Client: The target is a DUF2849 domain-containing protein from Emcibacteraceae: MSEKQIITANHLQNGLNVYYVESADSVTWDQDSAAASQFDKEEIEEALHRAAESEKNNVVVGIYAIAADDDSAREKIRAQGPSIKYGHEVN

The starting nanobody, numbered sequentially like the target, is: EVQLVESGGGLVQPGGSLRLSCTTSTSLSNIYLLGWYRQAPGKQRELVASIYSGGSTYYADSMKGRFTISRDNARNTVFLEMNNLTTEDTAVYYCNAIVLRAYGPSASYWGQGTQVTVSS

Folding the sequences together gives this model.
């Protein structure tokens, strides 16, 4: 049973975690992981290739595919901006 | 885990200068992109300047000519020199580090921030 993936990165201009959204005519990066486009295993490599244009254009950095339902504590902390409670993350 | 500590903030008069420091708990060679961001009250966080592991720099358009990012690899420290400050530069300044991983998404680390207040 294949698991759907989404594509994440850090937005260069604001430093926040963002998620890749593509529609028929556009590509955007949304801060809400629930908005992310989902890809199966046959689609993900080409989707990563398309997303790489945003890194070339200095929109995002660190493009990577993750499981669509990834709820790890590390990912939740990465997805949130700076706060006092996140200054001591343990990996 | 990478810890970041900002320092050098404070109160300065318009037209003045400050140098901010960001000291990291790891070698700067382990950090792909280190950046300064700022957030003024009621505004969105915005990029000020970034420096890549290879040494190339990037500046937000509004900061060009007044602010300079640099680093001291021996001291694991990145600097932001700010000149000709105005009241509009009043903000909390944050250091951010992006570390690439062989497997898994990049890791992003933030400091606690240092307050810069430009006031007569």
């Amino acid at each position: 049973m294949s698991e759907k993936q989404i594509i994440t990165a850090n937005h260069l201009q604001n430093g926040l975690n963002v998620y890749y959204v593509e529609s028929a005519d556009s590509v955007t990066w949304d801060q809400d992981s629930a908005a992310a486009s989902q890809f199966d295993k046959e689609e993900i490599e080409e989707a990563l290739h398309r997303a790489a244009e945003s890194e070339k254009n200095n929109v995002v950095v660190g493009i990577y595919a993750i499981a669509a339902d990834d709820d790890s504590a590390r990912e939740k902390i990465r997805a949130q901006g700076p706060s006092i409670k996140y200054g001591h993350e343990v990996n | 885990e990478v810890q970041l500590v900002e320092s050098g903030g404070g109160l300065v008069q318009p037209g003045g200068s400050l140098r901010l420091s960001c000291t990291t708990s790891t070698s700067l060679s382990n950090i792909y992109l280190l950046g300064w961001y700022r957030q003024a009250p009621g505004k969105q966080r915005e990029l000020v300047a970034s420096i890549y592991s290879g040494g190339s720099t990037y500046y937000a358009d509004s900061m060009k000519g007044r602010f300079t990012i640099s680093r001291d690899n021996a001291r694991n420290t990145v600097f932001l020199e700010m000149n000709n400050l105005t009241t509009e530069d009043t903000a909390v300044y944050y250091c951010n580090a992006i570390v690439l991983r062989a497997y898994g998404p990049s890791a992003s680390y933030w400091g606690q921030g240092t307050q810069v207040t430009v006031s007569s």

Consultant: Structures and binding effects alike are computed estimates, untested by experiment.

Client: In which direction does Tyr52→Leu + Ser108→Ala push binding?

Consultant: Downward, by prediction, so the start remains the running best. The binder's Tyr52, in CDR2, grazes target Asn58 and Val61, while Ser108, in CDR3, brushes target Asn10 and Gly15. Without the ring and the hydroxyls, the nanobody cannot be placed reliably. Such light contacts do not reveal which replacement is responsible.

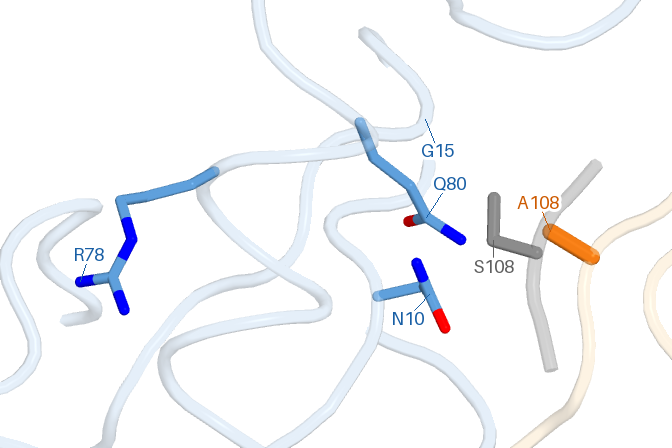
Ser108→Ala near target Asn10 and Gly15, with the old side chain gray, the new one orange and target residues blue. Only one of the repeated predictions is pictured each time, with dashes for its possible hydrogen bonds; the discussion ignores those that don't recur across predictions.

Client: Is Ser106→Thr a gain or a loss?

Consultant: A predicted loss. Ser106, in CDR3, hydrogen-bonds to target Asn10. Threonine keeps the hydroxyl, yet its binding position is uncertain, so the added methyl may crowd the site or constrain the loop.

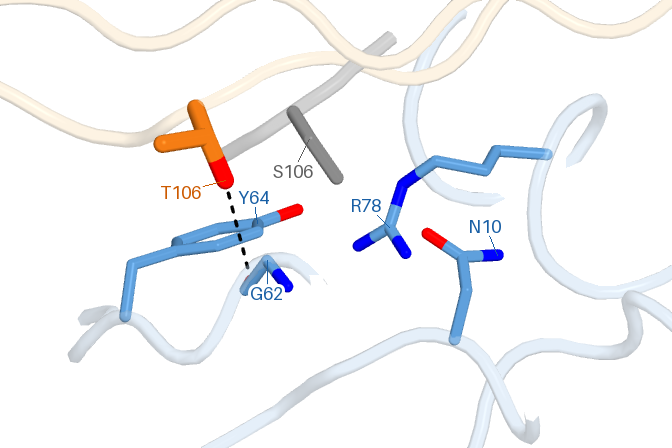
Ser106→Thr with target Asn10, Gly62 and Tyr64.

Client: What verdict would you give Tyr32→Val + Tyr58→Trp?

Consultant: Unfavourable; modelled binding goes down, with no dependable docking. Tyr32, in CDR1, only skims target Glu55, whereas Tyr58, in CDR2, rests against target Leu12 and hydrogen-bonds to Gln13. Tryptophan may be too bulky there, but valine's shorter reach could also matter.

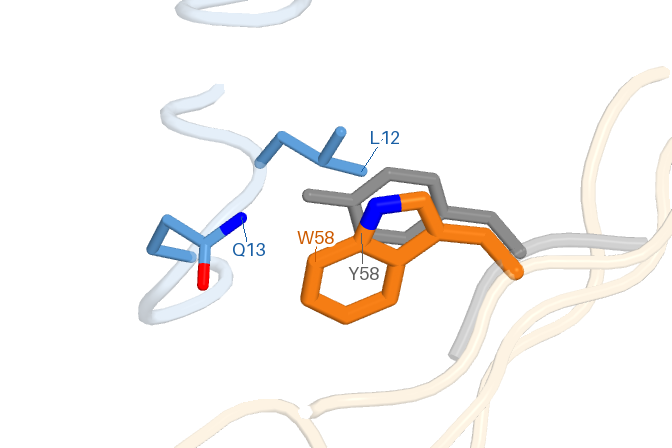
Tyr58→Trp laid onto the earlier pose, beside target Leu12 and Gln13.

Client: True or false: with Gly104→Pro + Ser106→Thr, binding matches the running best.

Consultant: False; it is predicted to be weaker, and the arrangement is unresolved. Gly104, in CDR3, makes a backbone hydrogen bond to target Tyr64. Proline restricts the backbone and lacks an amide hydrogen, but Thr106 is unfavourable alone, so proline's share is unknown.

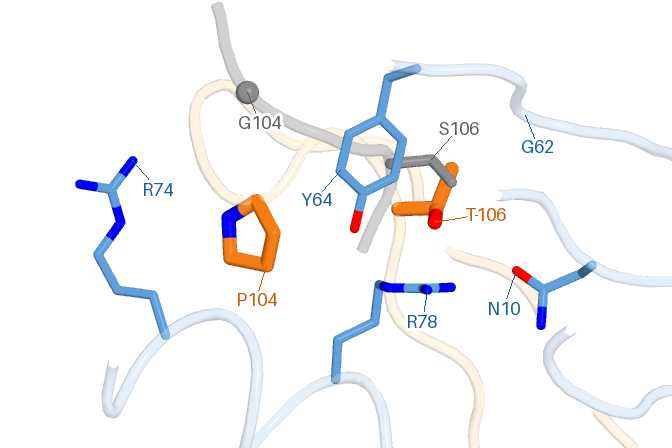
Gly104→Pro + Ser106→Thr near target Asn10, Tyr64 and Arg78.

Client: Which way does Arg101→Glu move binding?

Consultant: Nowhere much; the prediction stays put, and so does the running best. Arg101, in CDR3, sits near target Arg74, positive beside positive. Glutamate could in principle form a salt bridge, but it finds no lasting partner.

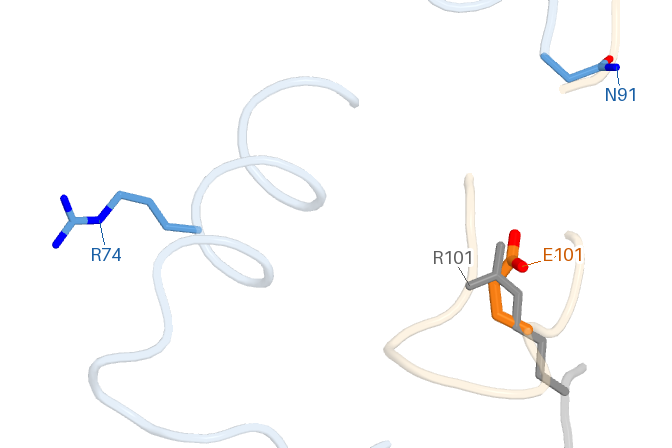
Arg101→Glu with target Arg74 and Asn91.

Client: Do you see Tyr32→Lys + Ile98→Ser as a gain or a loss?

Consultant: A loss in the model, which finds no convincing placement. Ile98, in CDR3, leans on target Asn10, and serine probably leaves a gap. Lysine might pair with target Glu55, which Tyr32 skims, but nothing shows that it does. Either replacement could be at fault.

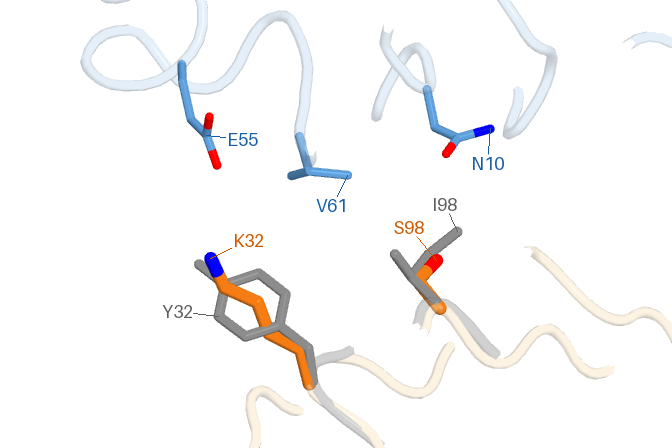
Tyr32→Lys + Ile98→Ser laid onto the earlier pose, near target Asn10, Glu55 and Val61.

Client: What is your verdict on Arg101→Ser?

Consultant: Favourable; predicted binding goes up, making this the running best. Serine holds no target residue, but its neighbours rearrange. Binder Tyr32 now meets target Gly62, Ala107 meets target Arg74, and Ser108 hydrogen-bonds to target Asn10. Meanwhile Gly104 loses its bond to target Tyr64, and Pro105 leaves target Ile66. Glutamate also removes the repulsion without helping, so charge alone is no explanation; a small residue may let this loop settle differently.

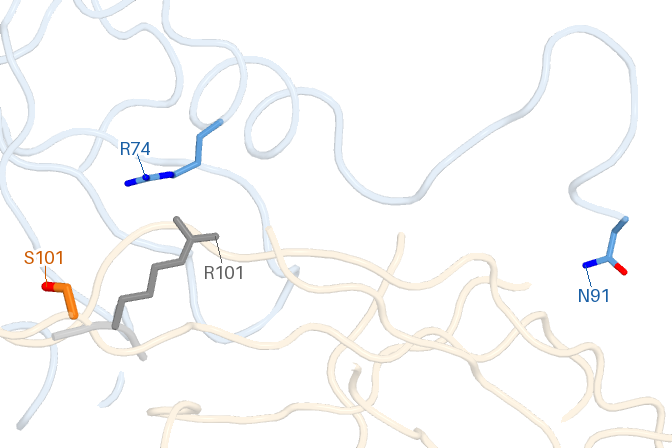
Arg101→Ser with target Arg74 and Asn91.

Client: True or false: Pro105→Gly + Tyr109→Arg binds as well as the running best.

Consultant: False; expected binding is far weaker, with no trustworthy docking. In CDR3, Pro105 lies against target Gly62, and Tyr109 just reaches target Arg74. Glycine may loosen the loop and arginine may repel Arg74, but the effects cannot be separated.

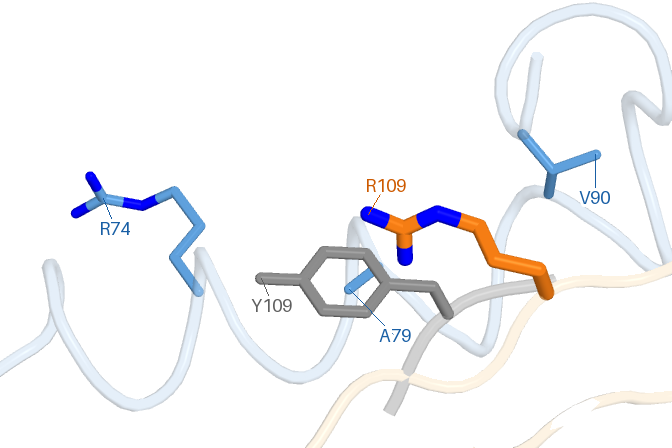
Tyr109→Arg near target Arg74, Ala79 and Val90.

Client: Where does Ser106→Gly + Ala107→Pro push binding?

Consultant: Sharply upward in the prediction, and both join the running best. Ser106 by now only brushes target Tyr64 and Arg74, and glycine keeps a light touch on Tyr64. Where Ala107 meets Arg74, proline instead rests on Tyr64, and proline rings pair well with aromatic ones. Flexible glycine beside rigid proline may favour a suitable turn, though the credit belongs to the pair.

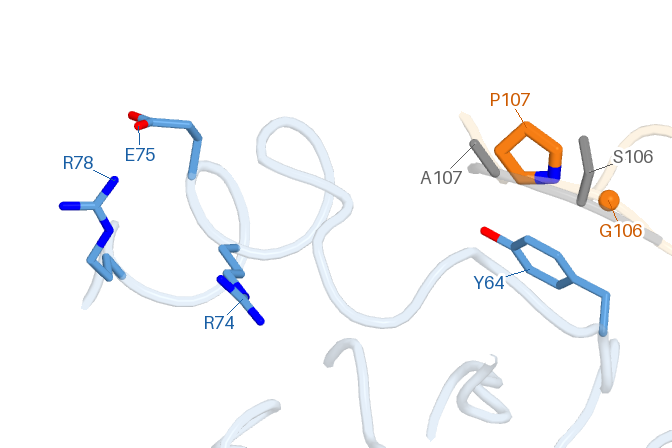
Ser106→Gly + Ala107→Pro with target Tyr64, Arg74 and Arg78.

Client: Is Ser108→Leu a gain or a loss, in your view?

Consultant: A large predicted loss. Leucine touches target Asn10 but cannot reproduce serine's hydrogen bond. Binder Asn96 also loses its bond to Asn10, and Pro107 comes away from target Tyr64. A bulky, nonpolar side chain seems to disrupt this polar cluster.

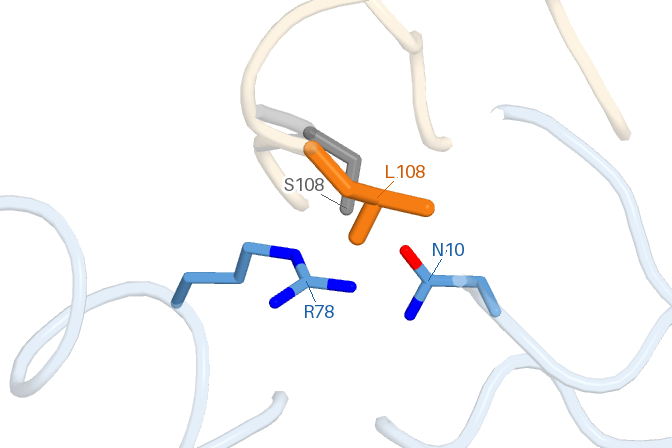
Ser108→Leu near target Asn10 and Arg78, with the old binder laid onto the new pose.

Client: How would you judge Leu33→Ala + Tyr58→Phe?

Consultant: Favourably; computed binding rises, and both enter the running best. Shrinking Leu33, in CDR1, weakens its contact with target Val61, but binder Tyr32 and Tyr52 now close against that valine, perhaps using the freed space. Phe58 keeps the contacts Tyr58 now has with target Leu12 and Asn58, which need no hydroxyl. Neither replacement is tested alone.

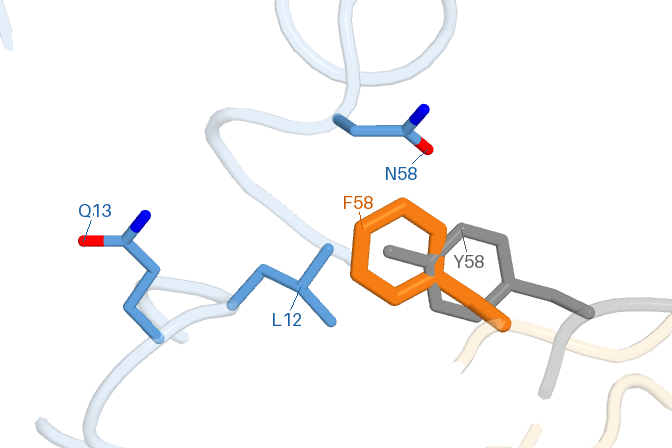
Tyr58→Phe beside target Leu12, Gln13 and Asn58.

Client: True or false: with Tyr32→Gln + Ser108→Thr, binding matches the running best.

Consultant: False; it is predicted to be much weaker, and the placement becomes doubtful. Tyr32 now hydrogen-bonds to target Glu55 and covers Val61 and Gly62, a broad surface glutamine probably cannot supply. Threonine's methyl might also disturb the bond from position 108 to target Asn10.

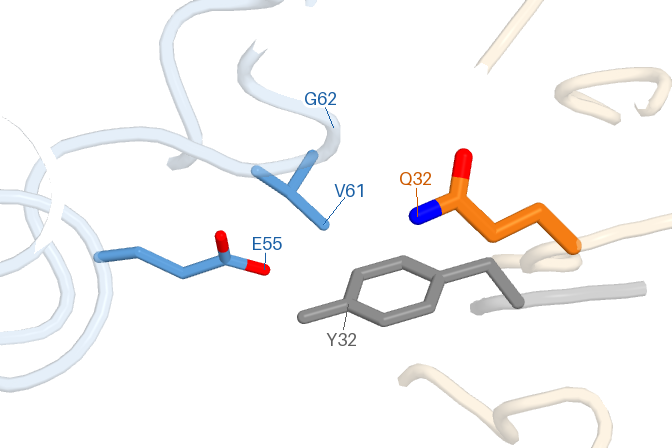
Tyr32→Gln with target Glu55, Val61 and Gly62.

Client: In which direction does Phe58→Tyr + Gly106→Asn take binding?

Consultant: Steeply downward, by prediction. Tyrosine retains the contacts with target Leu12 and Asn58, but Asn106 loses glycine's light touch on target Tyr64. The nanobody repositions, and its Pro105 leaves target Gly62. That suggests trouble in CDR3, without clearing the tyrosine.

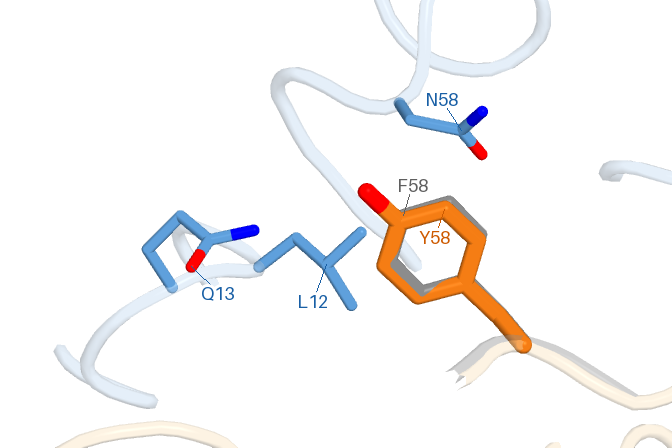
Phe58→Tyr near target Leu12, Gln13 and Asn58, with the old binder laid onto the new pose.

Client: Is Ser101→Arg a gain or a loss?

Consultant: Seemingly neither; a predicted wash, so serine stays. Where serine has no stable partner, arginine grazes target Tyr64, and the nanobody sits differently. Serine's earlier advantage apparently depends on the surrounding residues, which have since changed.

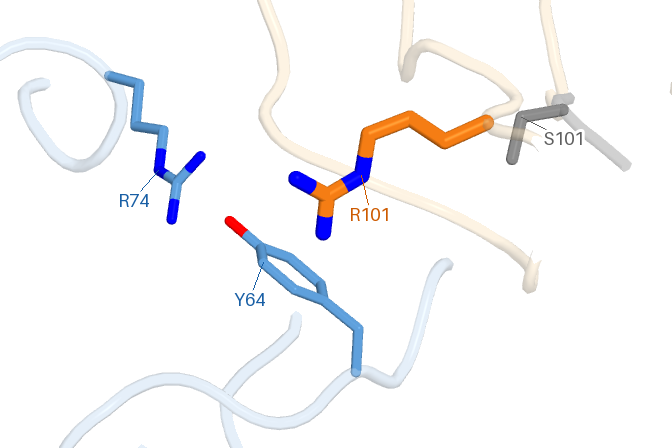
Ser101→Arg with target Tyr64 and Arg74.

Client: What verdict does Tyr32→His + Ile98→Leu get?

Consultant: Unfavourable; modelled binding drops a long way. Histidine keeps the hydrogen bond to target Glu55 but loses tyrosine's snug fit against Glu55, Val61 and Gly62. Leucine keeps Ile98's contacts with target Val61 and Gly62 but misses Asn10, and binder Pro107 leaves target Tyr64. Shape seems to matter even when the chemistry is similar, though either replacement could dominate.

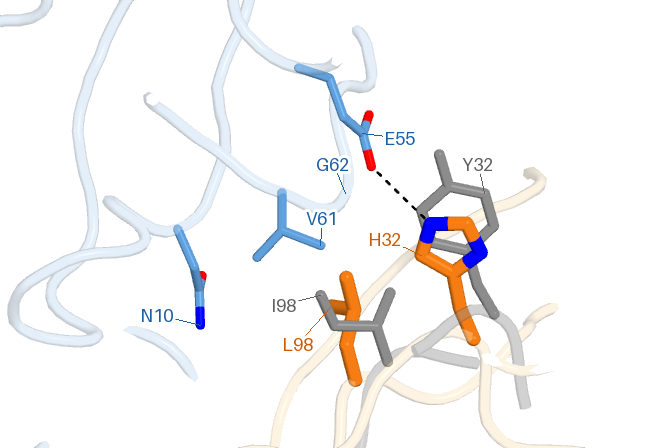
Tyr32→His + Ile98→Leu with target Asn10, Glu55, Val61 and Gly62.

Client: True or false: Ile98→Pro binds as well as the running best.

Consultant: False; predicted binding is far poorer, with no credible bound arrangement. Isoleucine spans target Asn10, Val61 and Gly62. Proline has less reach and may also distort the backbone at the base of CDR3.

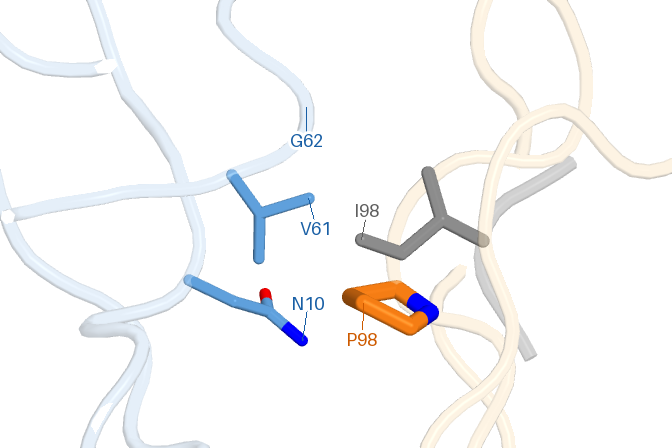
Ile98→Pro laid onto the earlier pose, near target Asn10, Val61 and Gly62.

Client: Which way does Phe58→Tyr + Gly106→Ser push binding?

Consultant: Strongly downward in the model. Position 58 still meets target Leu12 and Asn58, and position 106 still brushes target Tyr64. Binder Arg45 even gains a hydrogen bond to the backbone of target Asn14, and Pro107 reaches target Arg74. These contacts do not explain the drop. The turn may need glycine, but both this variant and the Asn106 one also restore Tyr58.

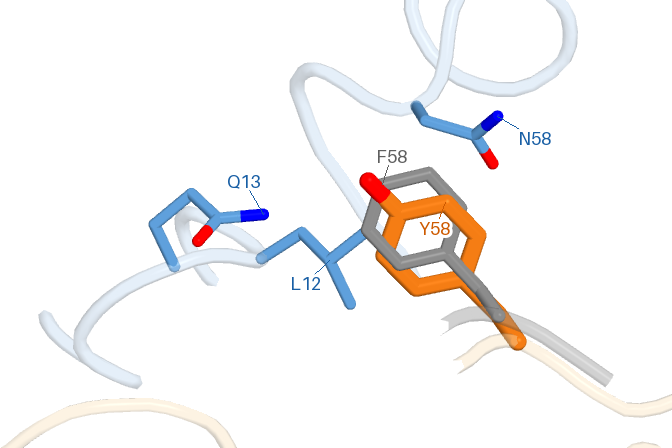
Phe58→Tyr with target Leu12, Gln13 and Asn58.

Client: Would you call Pro107→Phe a gain or a loss?

Consultant: A large loss, as computed. Phenylalanine lies against target Arg74 instead of Tyr64, and binder Tyr32 loses target Val61. An aromatic ring can suit arginine, but that apparently cannot make up for proline's fit and backbone constraint.

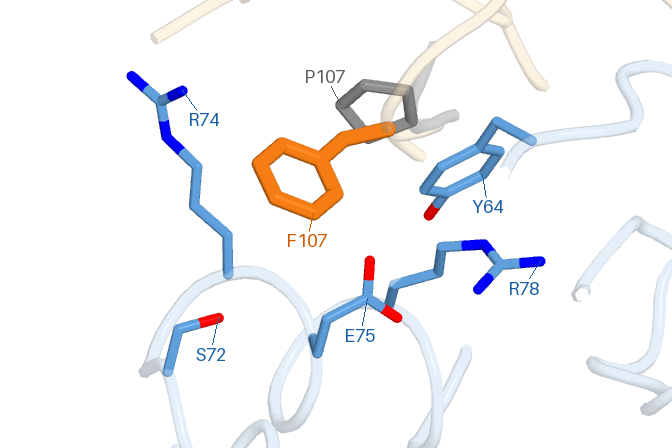
Pro107→Phe with target Tyr64, Arg74 and Arg78.

Client: Which design is best overall?

Consultant: The one carrying Leu33→Ala + Tyr58→Phe + Arg101→Ser + Ser106→Gly + Ala107→Pro. It has a confidently modelled interface and is predicted to bind far better than the start: EVQLVESGGGLVQPGGSLRLSCTTSTSLSNIYALGWYRQAPGKQRELVASIYSGGSTFYADSMKGRFTISRDNARNTVFLEMNNLTTEDTAVYYCNAIVLSAYGPGPSYWGQGTQVTVSS

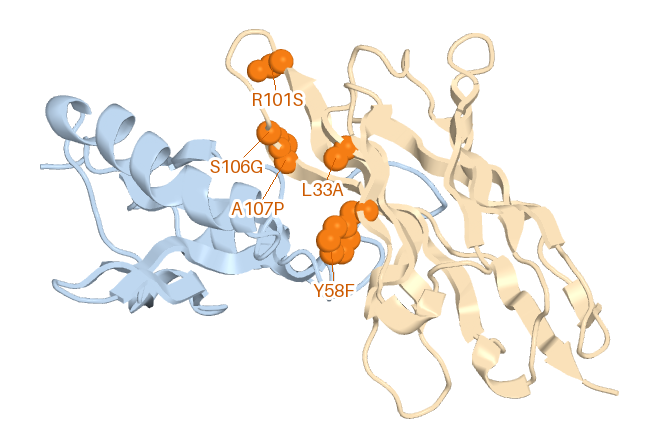
The final complex, with the target pale blue, the binder pale orange and side chains that differ from the start as orange spheres.

Client: What does this target want from a binder?

Consultant: The predictions favour small polar partners for target Asn10, supplied by binder Asn96 and Ser108, with Ile98 alongside. Target Val61 and Gly62 suit broad nonpolar cover from binder Tyr32, Tyr52, Ile98 and Pro105, with Tyr32 also bonding to target Glu55. Target Tyr64 favours binder Pro107, preceded by Gly106. Binder Phe58 covers target Leu12 and Asn58, and is favoured together with a small Ala33.

The framework contributes too, although no round varies it. Binder Tyr37 and Leu47 hold the target's Leu12 to Gly15 stretch, including hydrogen bonds to its backbone, while Tyr94 and Trp110 meet target Pro82.

The clearest things to avoid are leucine at binder position 108, proline at 98, phenylalanine at 107 and threonine at 106. Replacing Tyr32 or Gly106 also looks risky, though that evidence comes from paired replacements. Reversing the charge at 101 to court target Arg74 brings no predicted benefit.